How do you grip a helical surface where greasy side chains sit among charged ones? A binder has to cover the first kind without stranding the second away from water. That is the problem posed by this DUF1492 domain-containing protein from Tetragenococcus.

Target sequence: MDARKYLEQVRHIDEEIQSRMEEQESLKASLVSSPQISEDSVTSSPKGHYDDKFVKIVEYSQDIDERVDKLFALKHEISSAIDSVDDRLYRLILRERYINIKNWEQIEDQLNYSHRQIIRLHGEALESFRKVYNMAQNGT

The starting design is a 92-residue minibinder: MEELEKLVLKFIDYIEKALENAKDGFKYKSDEEEYKKYVIRTLQNYKEILLLLLKHAKEGKAEKLLDLLFIAAIKFVKRYFDPEDFEEFRKL

In silico complex, binder last:
Amino acid sequence: MDARKYLEQVRHIDEEIQSRMEEQESLKASLVSSPQISEDSVTSSPKGHYDDKFVKIVEYSQDIDERVDKLFALKHEISSAIDSVDDRLYRLILRERYINIKNWEQIEDQLNYSHRQIIRLHGEALESFRKVYNMAQNGT
Amino acid sequence: MEELEKLVLKFIDYIEKALENAKDGFKYKSDEEEYKKYVIRTLQNYKEILLLLLKHAKEGKAEKLLDLLFIAAIKFVKRYFDPEDFEEFRKL
């Protein structure tokens, strides 16, 4: 796996969790706003329509739980890999970007660096990580 | 059903107490605030869905789904909270 794609896994899982939570909230809202769940619903399906929404909500909960477990496991694993980078500032930038999922403006404000400085330092930090990451893949 | 309802209501009461005292009963250290926020949000979501399913199970609907979700919610809580305050549910 490419070193940058390895680092980006946390953001990807986080986005999937947020999307599933939003979809589940929409389904829950549709059940609450229909106070009488009955055969008189406007759907052509008899009583199965109501059960289908509950099944979906439960499936989302299980799916979210699995992804939350994966997210925390990935954060731990990737954080440990970042600790292999020798430079303290590089580790800090990589952690803020890829573990804490901060955008560039947030990192600039927190660390008191200009945008140009952060982009340069991130490029150096990523290259430093790539070297350590590729060595671990080759088992040297 | 009445025995399952009793256990679910006790568990919801535990979740409510856990949510009020999240920093005190939380297994992981507080130095990961986004981590805690995700756990707290997931607990709130489990509580809401359990209450909704419990209501419909009492109307003779979705009882099997309530049981399945209840087991999943217990497993989630065991990962993030000290089981000593959770003794009644350790065997489930």

All structures and binding effects here are computed, not measured, and may be mistaken. Each mutant carries replacements in the binder and is compared with the working design, the best so far.

## Position 53

Q: Leu53, in the binder's second helix, rests against target Phe54. True or false: L53M is predicted to favor binding.

A: True. Met53 keeps that contact, and binder Leu65 now reaches target Asp51. Flexible methionine may settle more comfortably against the ring. L53M enters the working design.

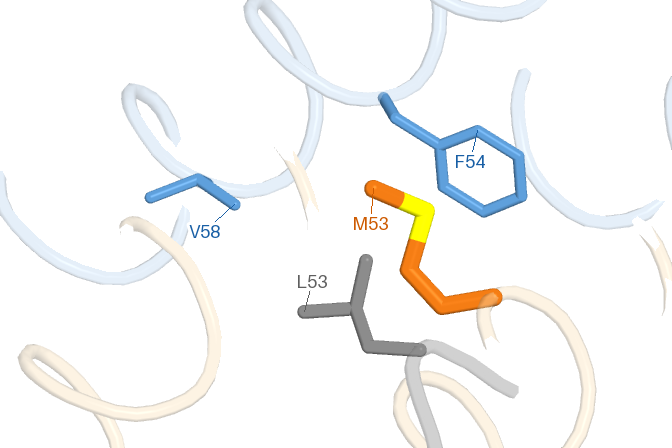
L53M beside target Phe54 and Val58, with the old side chain gray, the new one orange and target residues blue. These views use one predicted model apiece and draw its polar contacts as dashes; the text counts only contacts that most of the models share.

## Position 58

Q: Binder Lys58, in helix 2, has no lasting target contact. Plainly, does K58N help or harm predicted binding?

A: It harms. Asn58 only grazes target Lys47 and Tyr50, which does not explain the loss. Lys58 stays.

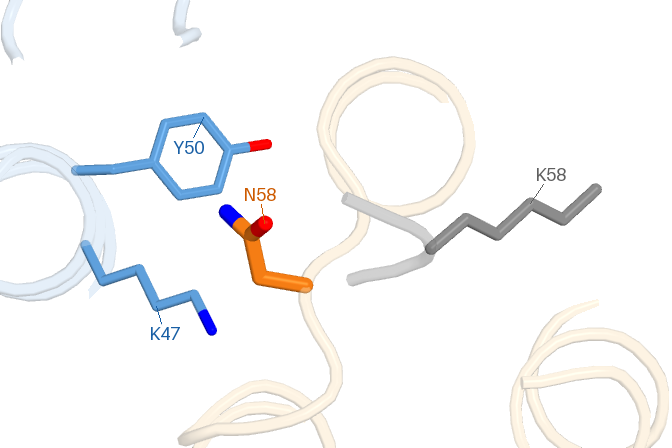
K58N near target Lys47 and Tyr50, with the old binder overlaid on the new pose.

## Positions 41 and 49

Q: In helix 2, Arg41 lies against target Met21, and Ile49 against target Lys28 and Ile57. Is R41Y+I49P expected to be enhancing, neutral or detrimental?

A: Severely detrimental, leaving no reliable model of the complex. Proline lacks the backbone hydrogen a helix needs, making it the likelier culprit, though neither replacement is tested alone.

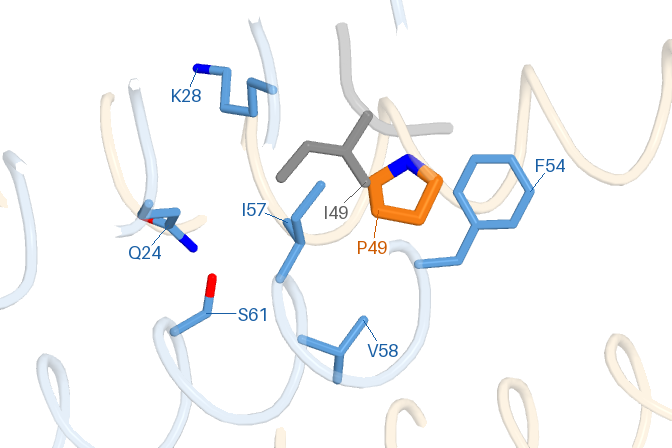
I49P with target residues including Lys28, Phe54 and Ile57.

## Position 34

Q: Glu34, in helix 2, touches target Phe72 and forms a salt bridge with target Lys75. Is E34R predicted to bind better, worse or the same?

A: Far worse, with no convincing docked arrangement. Reversing the charge probably turns attraction to that lysine into repulsion.

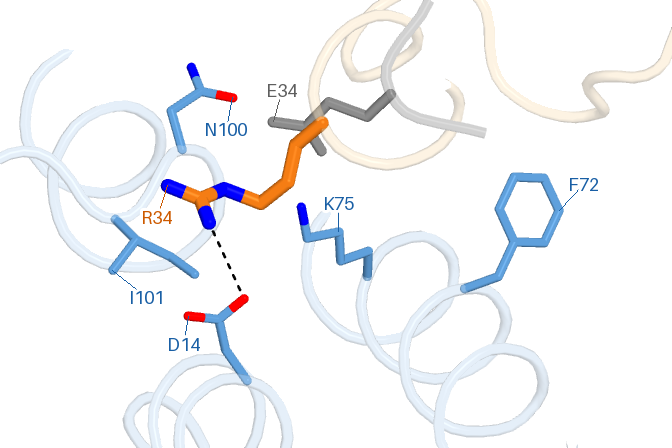
E34R with target residues including Phe72 and Lys75.

## Positions 46 and 76

Q: Consider Y46K+F76M. Tyr46 in helix 2 touches target Ser61 and hydrogen-bonds to target Asp65, which Phe76 in helix 3 also contacts. Does predicted binding rise, fall or hold?

A: It rises. Lys46 forms a salt bridge with that aspartate, while Met76 just brushes the serine. A positive partner plausibly suits the acid better than aromatic rings do, but the credit cannot be divided. Both replacements are kept.

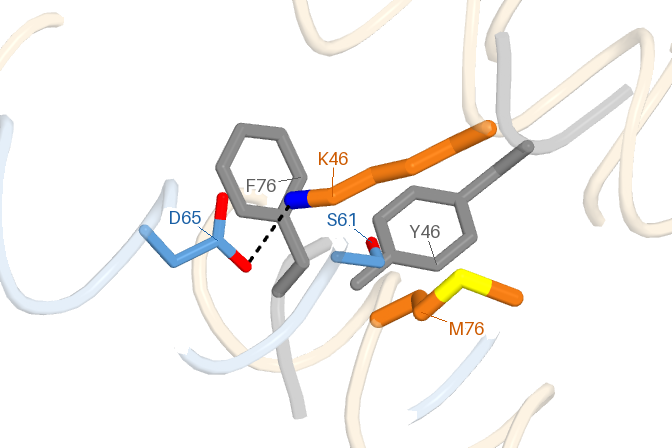
Y46K+F76M beside target Ser61 and Asp65.

## Position 48

Q: Glu48, in helix 2, pairs with target Lys28 but sits near the like charge of target Glu25. Going by the prediction, should E48P be avoided?

A: Yes, binding drops. Pro48 hardly reaches the lysine, and binder Asn45 loses its hydrogen bond to it. Those losses, and perhaps helix strain, seem to outweigh any relief from repulsion.

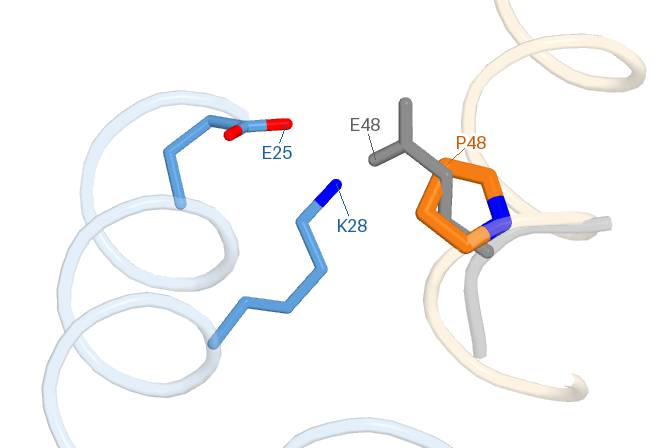
E48P beside target Glu25 and Lys28.

## Positions 29 and 52

Q: In helix 2, Lys29 pairs with target Asp69, and Leu52 nestles against target Leu31, Val32 and Phe54. True or false: K29P+L52E should favor binding in the model.

A: False; it strongly disfavors it, and no dependable pose emerges. Either could be responsible: proline removes a salt bridge, and glutamate puts charge into an oily patch.

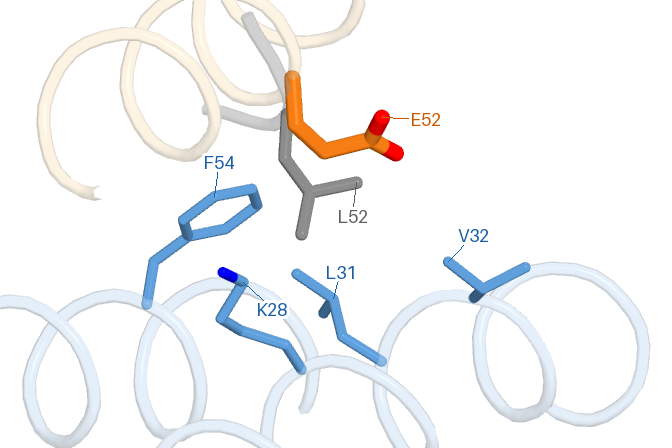
L52E with target Lys28, Leu31, Val32 and Phe54.

## Position 32

Q: Glu32, in helix 2, leans on target Phe72. Does E32Q help or harm computed binding?

A: Neither, really. The similarly shaped Gln32 makes the same contact, suggesting that charge matters little here. The working design keeps glutamate.

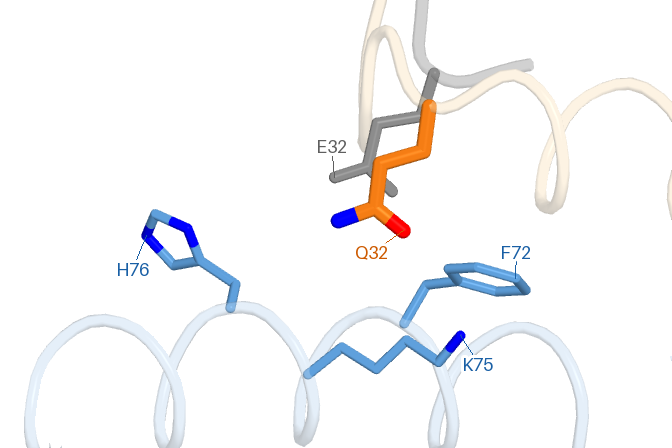
E32Q near target Phe72, Lys75 and His76.

## Positions 75 and 79

Q: In helix 3, Lys75 skims target Gln62, while Arg79 forms salt bridges with target Asp65 and Asp69 and hydrogen-bonds to the former's backbone. How would you classify the predicted effect of K75R+R79Q?

A: Detrimental. Arg75 gains contact with target Val58 and Gln62 and a salt bridge to target Glu59, but Gln79 scarcely meets Asp65. The gains apparently cannot repay losing arginine's hold on the aspartates.

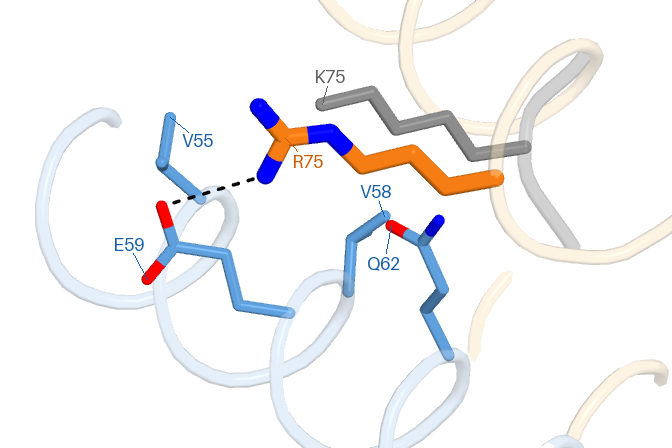
K75R near target Val55, Val58, Glu59 and Gln62, with the old binder overlaid on the new pose.

## Position 53 again

Q: Binder Met53 now touches target Phe54 and Val58. Is M53L modelled as better, worse or the same?

A: Much worse, with no trustworthy complex. Branched leucine may fit less well, yet the starting design docks with it, so the size of the drop probably depends on the intervening replacements.

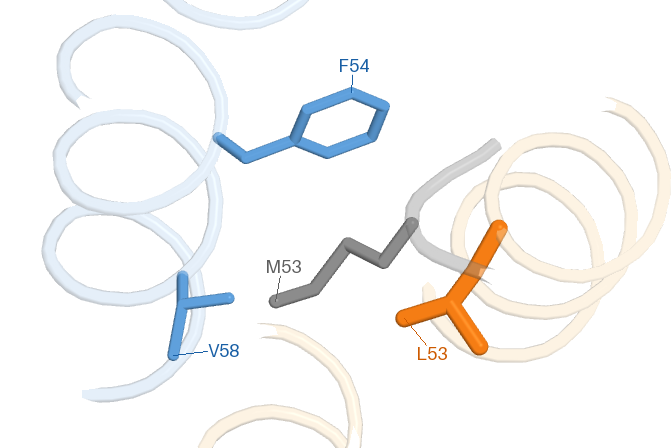
M53L beside target Phe54 and Val58.

## Positions 45 and 75

Q: Consider N45D+K75A. Asn45 in helix 2 hydrogen-bonds to target Lys28, and Lys75 in helix 3 skims target Gln62. Does this raise, lower or preserve expected binding?

A: It raises it. Asp45 forms a salt bridge with the lysine despite nearby target Glu25, and Ala75 still only skims the glutamine. Farther off, binder Tyr28 and Asp31 gain contacts around target Phe72, Lys75 and His76. The new charge pairing may contribute, though its effect is not isolated. Both replacements carry forward.

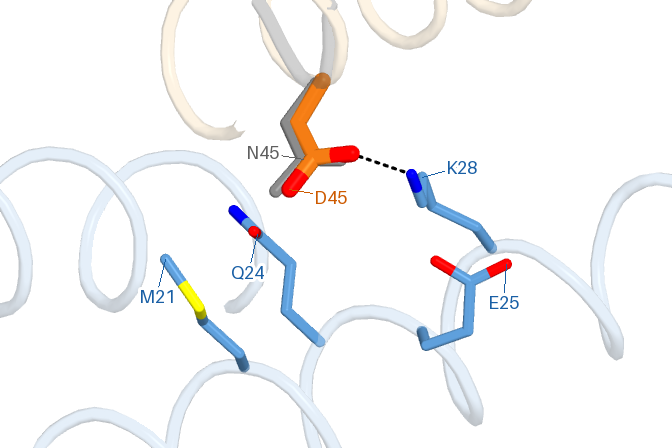
N45D with target Met21, Gln24, Glu25 and Lys28.

## Position 46

Q: Binder Lys46 pairs with target Asp65. Do the predictions advise against K46P?

A: Yes, binding falls sharply. Pro46 makes no steady contact and the binder shifts, probably because the salt bridge is gone and helix 2 is strained.

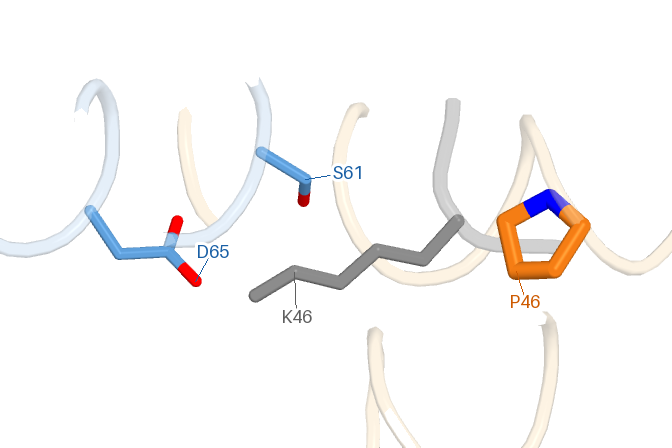
K46P near target Ser61 and Asp65.

## Positions 38 and 79

Q: Tyr38, in helix 2, hydrogen-bonds to target Asp14 and Gln18 and lies among target Ile17, Met21, Val68 and Leu71. Binder Arg79 holds target Asp65 and Asp69. True or false: Y38A+R79K improves predicted binding.

A: False, by a wide margin. The binder moves, leaving Ala38 on target Phe72 and Lys79 paired only with Asp69. Emptying the tyrosine's pocket is probably costly, although the lysine may share the blame.

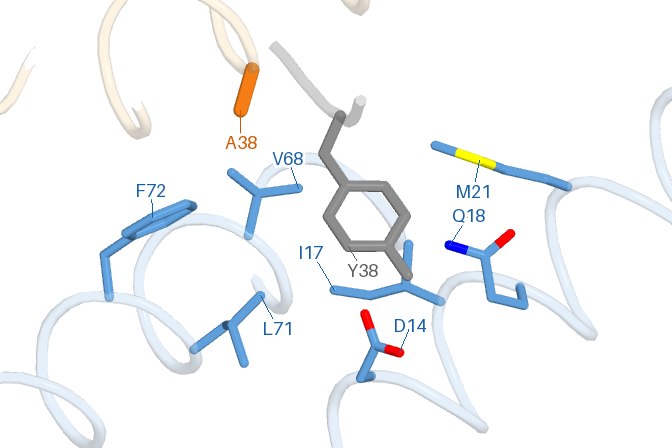
Y38A with target residues including Asp14, Ile17, Gln18, Met21 and Leu71.

## Positions 56 and 68

Q: His56 in helix 2 touches target Leu31, Tyr50 and Phe54 and hydrogen-bonds to the leucine's backbone. Leu68 in helix 3 touches target Asp51 and Val55. Does H56E+L68R help or harm modelled binding?

A: It harms. Glu56 hydrogen-bonds to the tyrosine but abandons the leucine, while Arg68 leaves the aspartate and pairs with target Glu59. Added charges may suit this largely nonpolar area poorly, though the replacements cannot be judged separately.

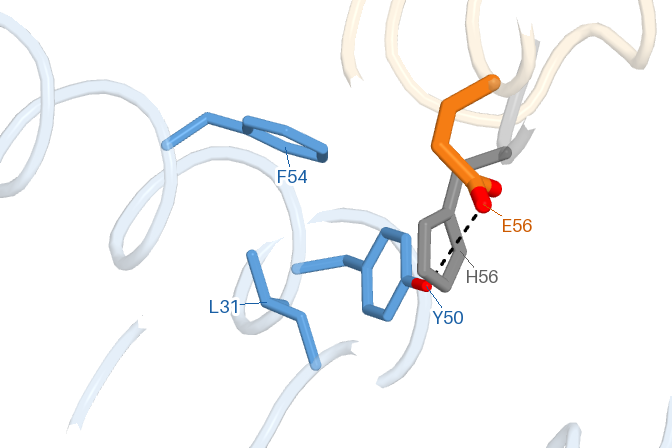
H56E beside target Leu31, Tyr50 and Phe54.

## Position 42

Q: Thr42, in helix 2, lightly touches target Met21, Ile64 and Asp65. Is T42Y predicted to be enhancing, neutral or detrimental?

A: Highly detrimental; the model finds no credible placement. The space probably cannot take a bulky ring.

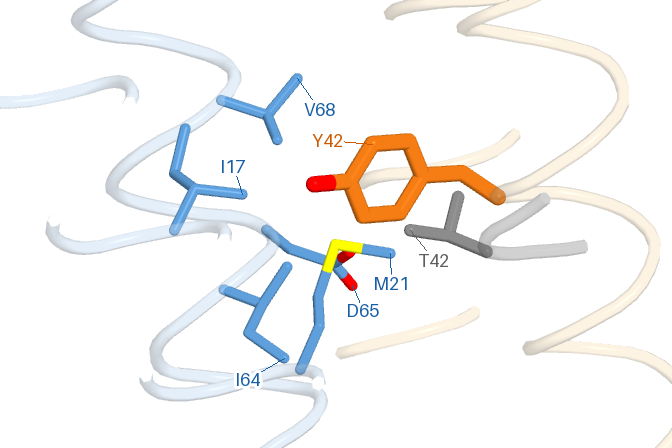
T42Y with target Ile17, Met21, Ile64, Asp65 and Val68.

## Position 73

Q: Ala73, in helix 3, has no regular contact with the target. Is A73W expected to bind better, worse or the same?

A: Better. Trp73 makes no steady contact either, but binder Ile71 and Ala75 now rest on target Val58 and Gln62 respectively, and the backbone of binder Glu63 hydrogen-bonds to target Asp51. Tryptophan may act indirectly, adjusting how the helix sits. It joins the working design.

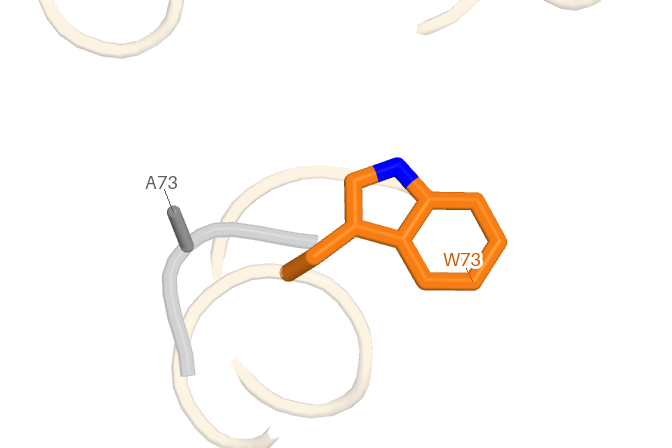
A73W, with the old binder overlaid on the new pose and no target residue close enough to draw.

## Positions 57 and 61

Q: Consider A57L+K61E. Ala57 in helix 2 makes no lasting target contact, while Lys61 in the following loop lies against target Tyr50. Does computed binding rise, fall or hold?

A: It falls steeply. Neither new residue holds the target, and the binder shifts, losing contacts as distant as target Asp14 and Phe72. Crowding by leucine or loss of the loop contact could be responsible.

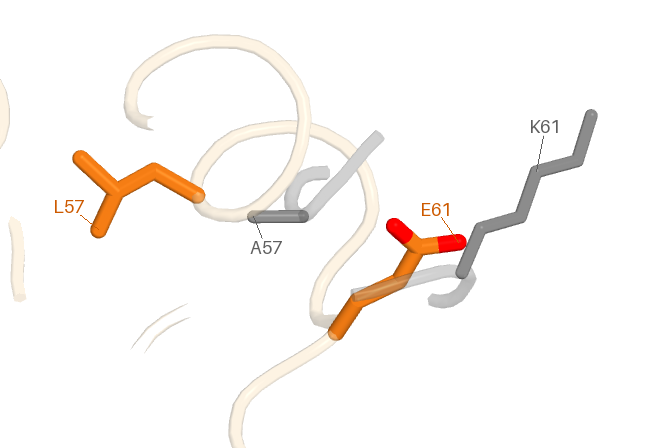
A57L+K61E, with the old binder overlaid on the new pose and no target residue close enough to draw.

## What this target wants

The best design carries N45D+Y46K+L53M+A73W+K75A+F76M and is predicted to bind far better than the start: MEELEKLVLKFIDYIEKALENAKDGFKYKSDEEEYKKYVIRTLQDKKEILLLMLKHAKEGKAEKLLDLLFIAWIAMVKRYFDPEDFEEFRKL

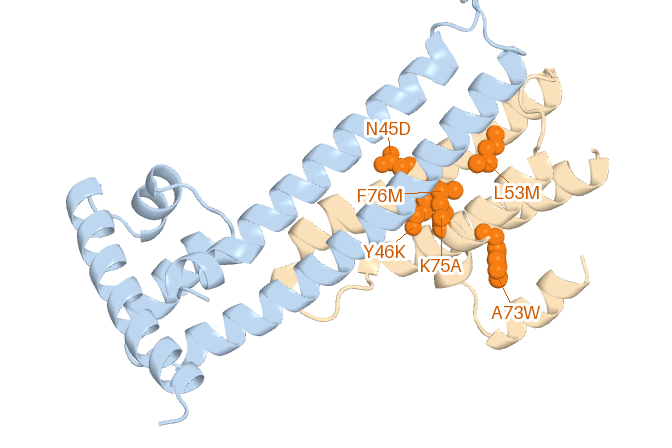
The final complex, target pale blue and binder pale orange, with side chains that differ from the start as orange spheres.

The predictions favor an interface carried mainly by binder helix 2. Tyr38 fills the pocket by target Ile17 and Met21, with a small residue nearby at binder position 42. Nonpolar Ile49, Leu52 and Met53, along with His56, cover the patch around target Phe54. Off the interface, tryptophan is preferred to alanine at binder position 73.

They also favor matched charges: acids at binder positions 45 and 48 for target Lys28, Glu34 for target Lys75, and Lys46 and Arg79 for the acidic stretch at target Asp65 and Asp69. They discourage proline in helix 2, bulk at position 42, charge reversal at 34 and, less certainly, new charges on the nonpolar patch.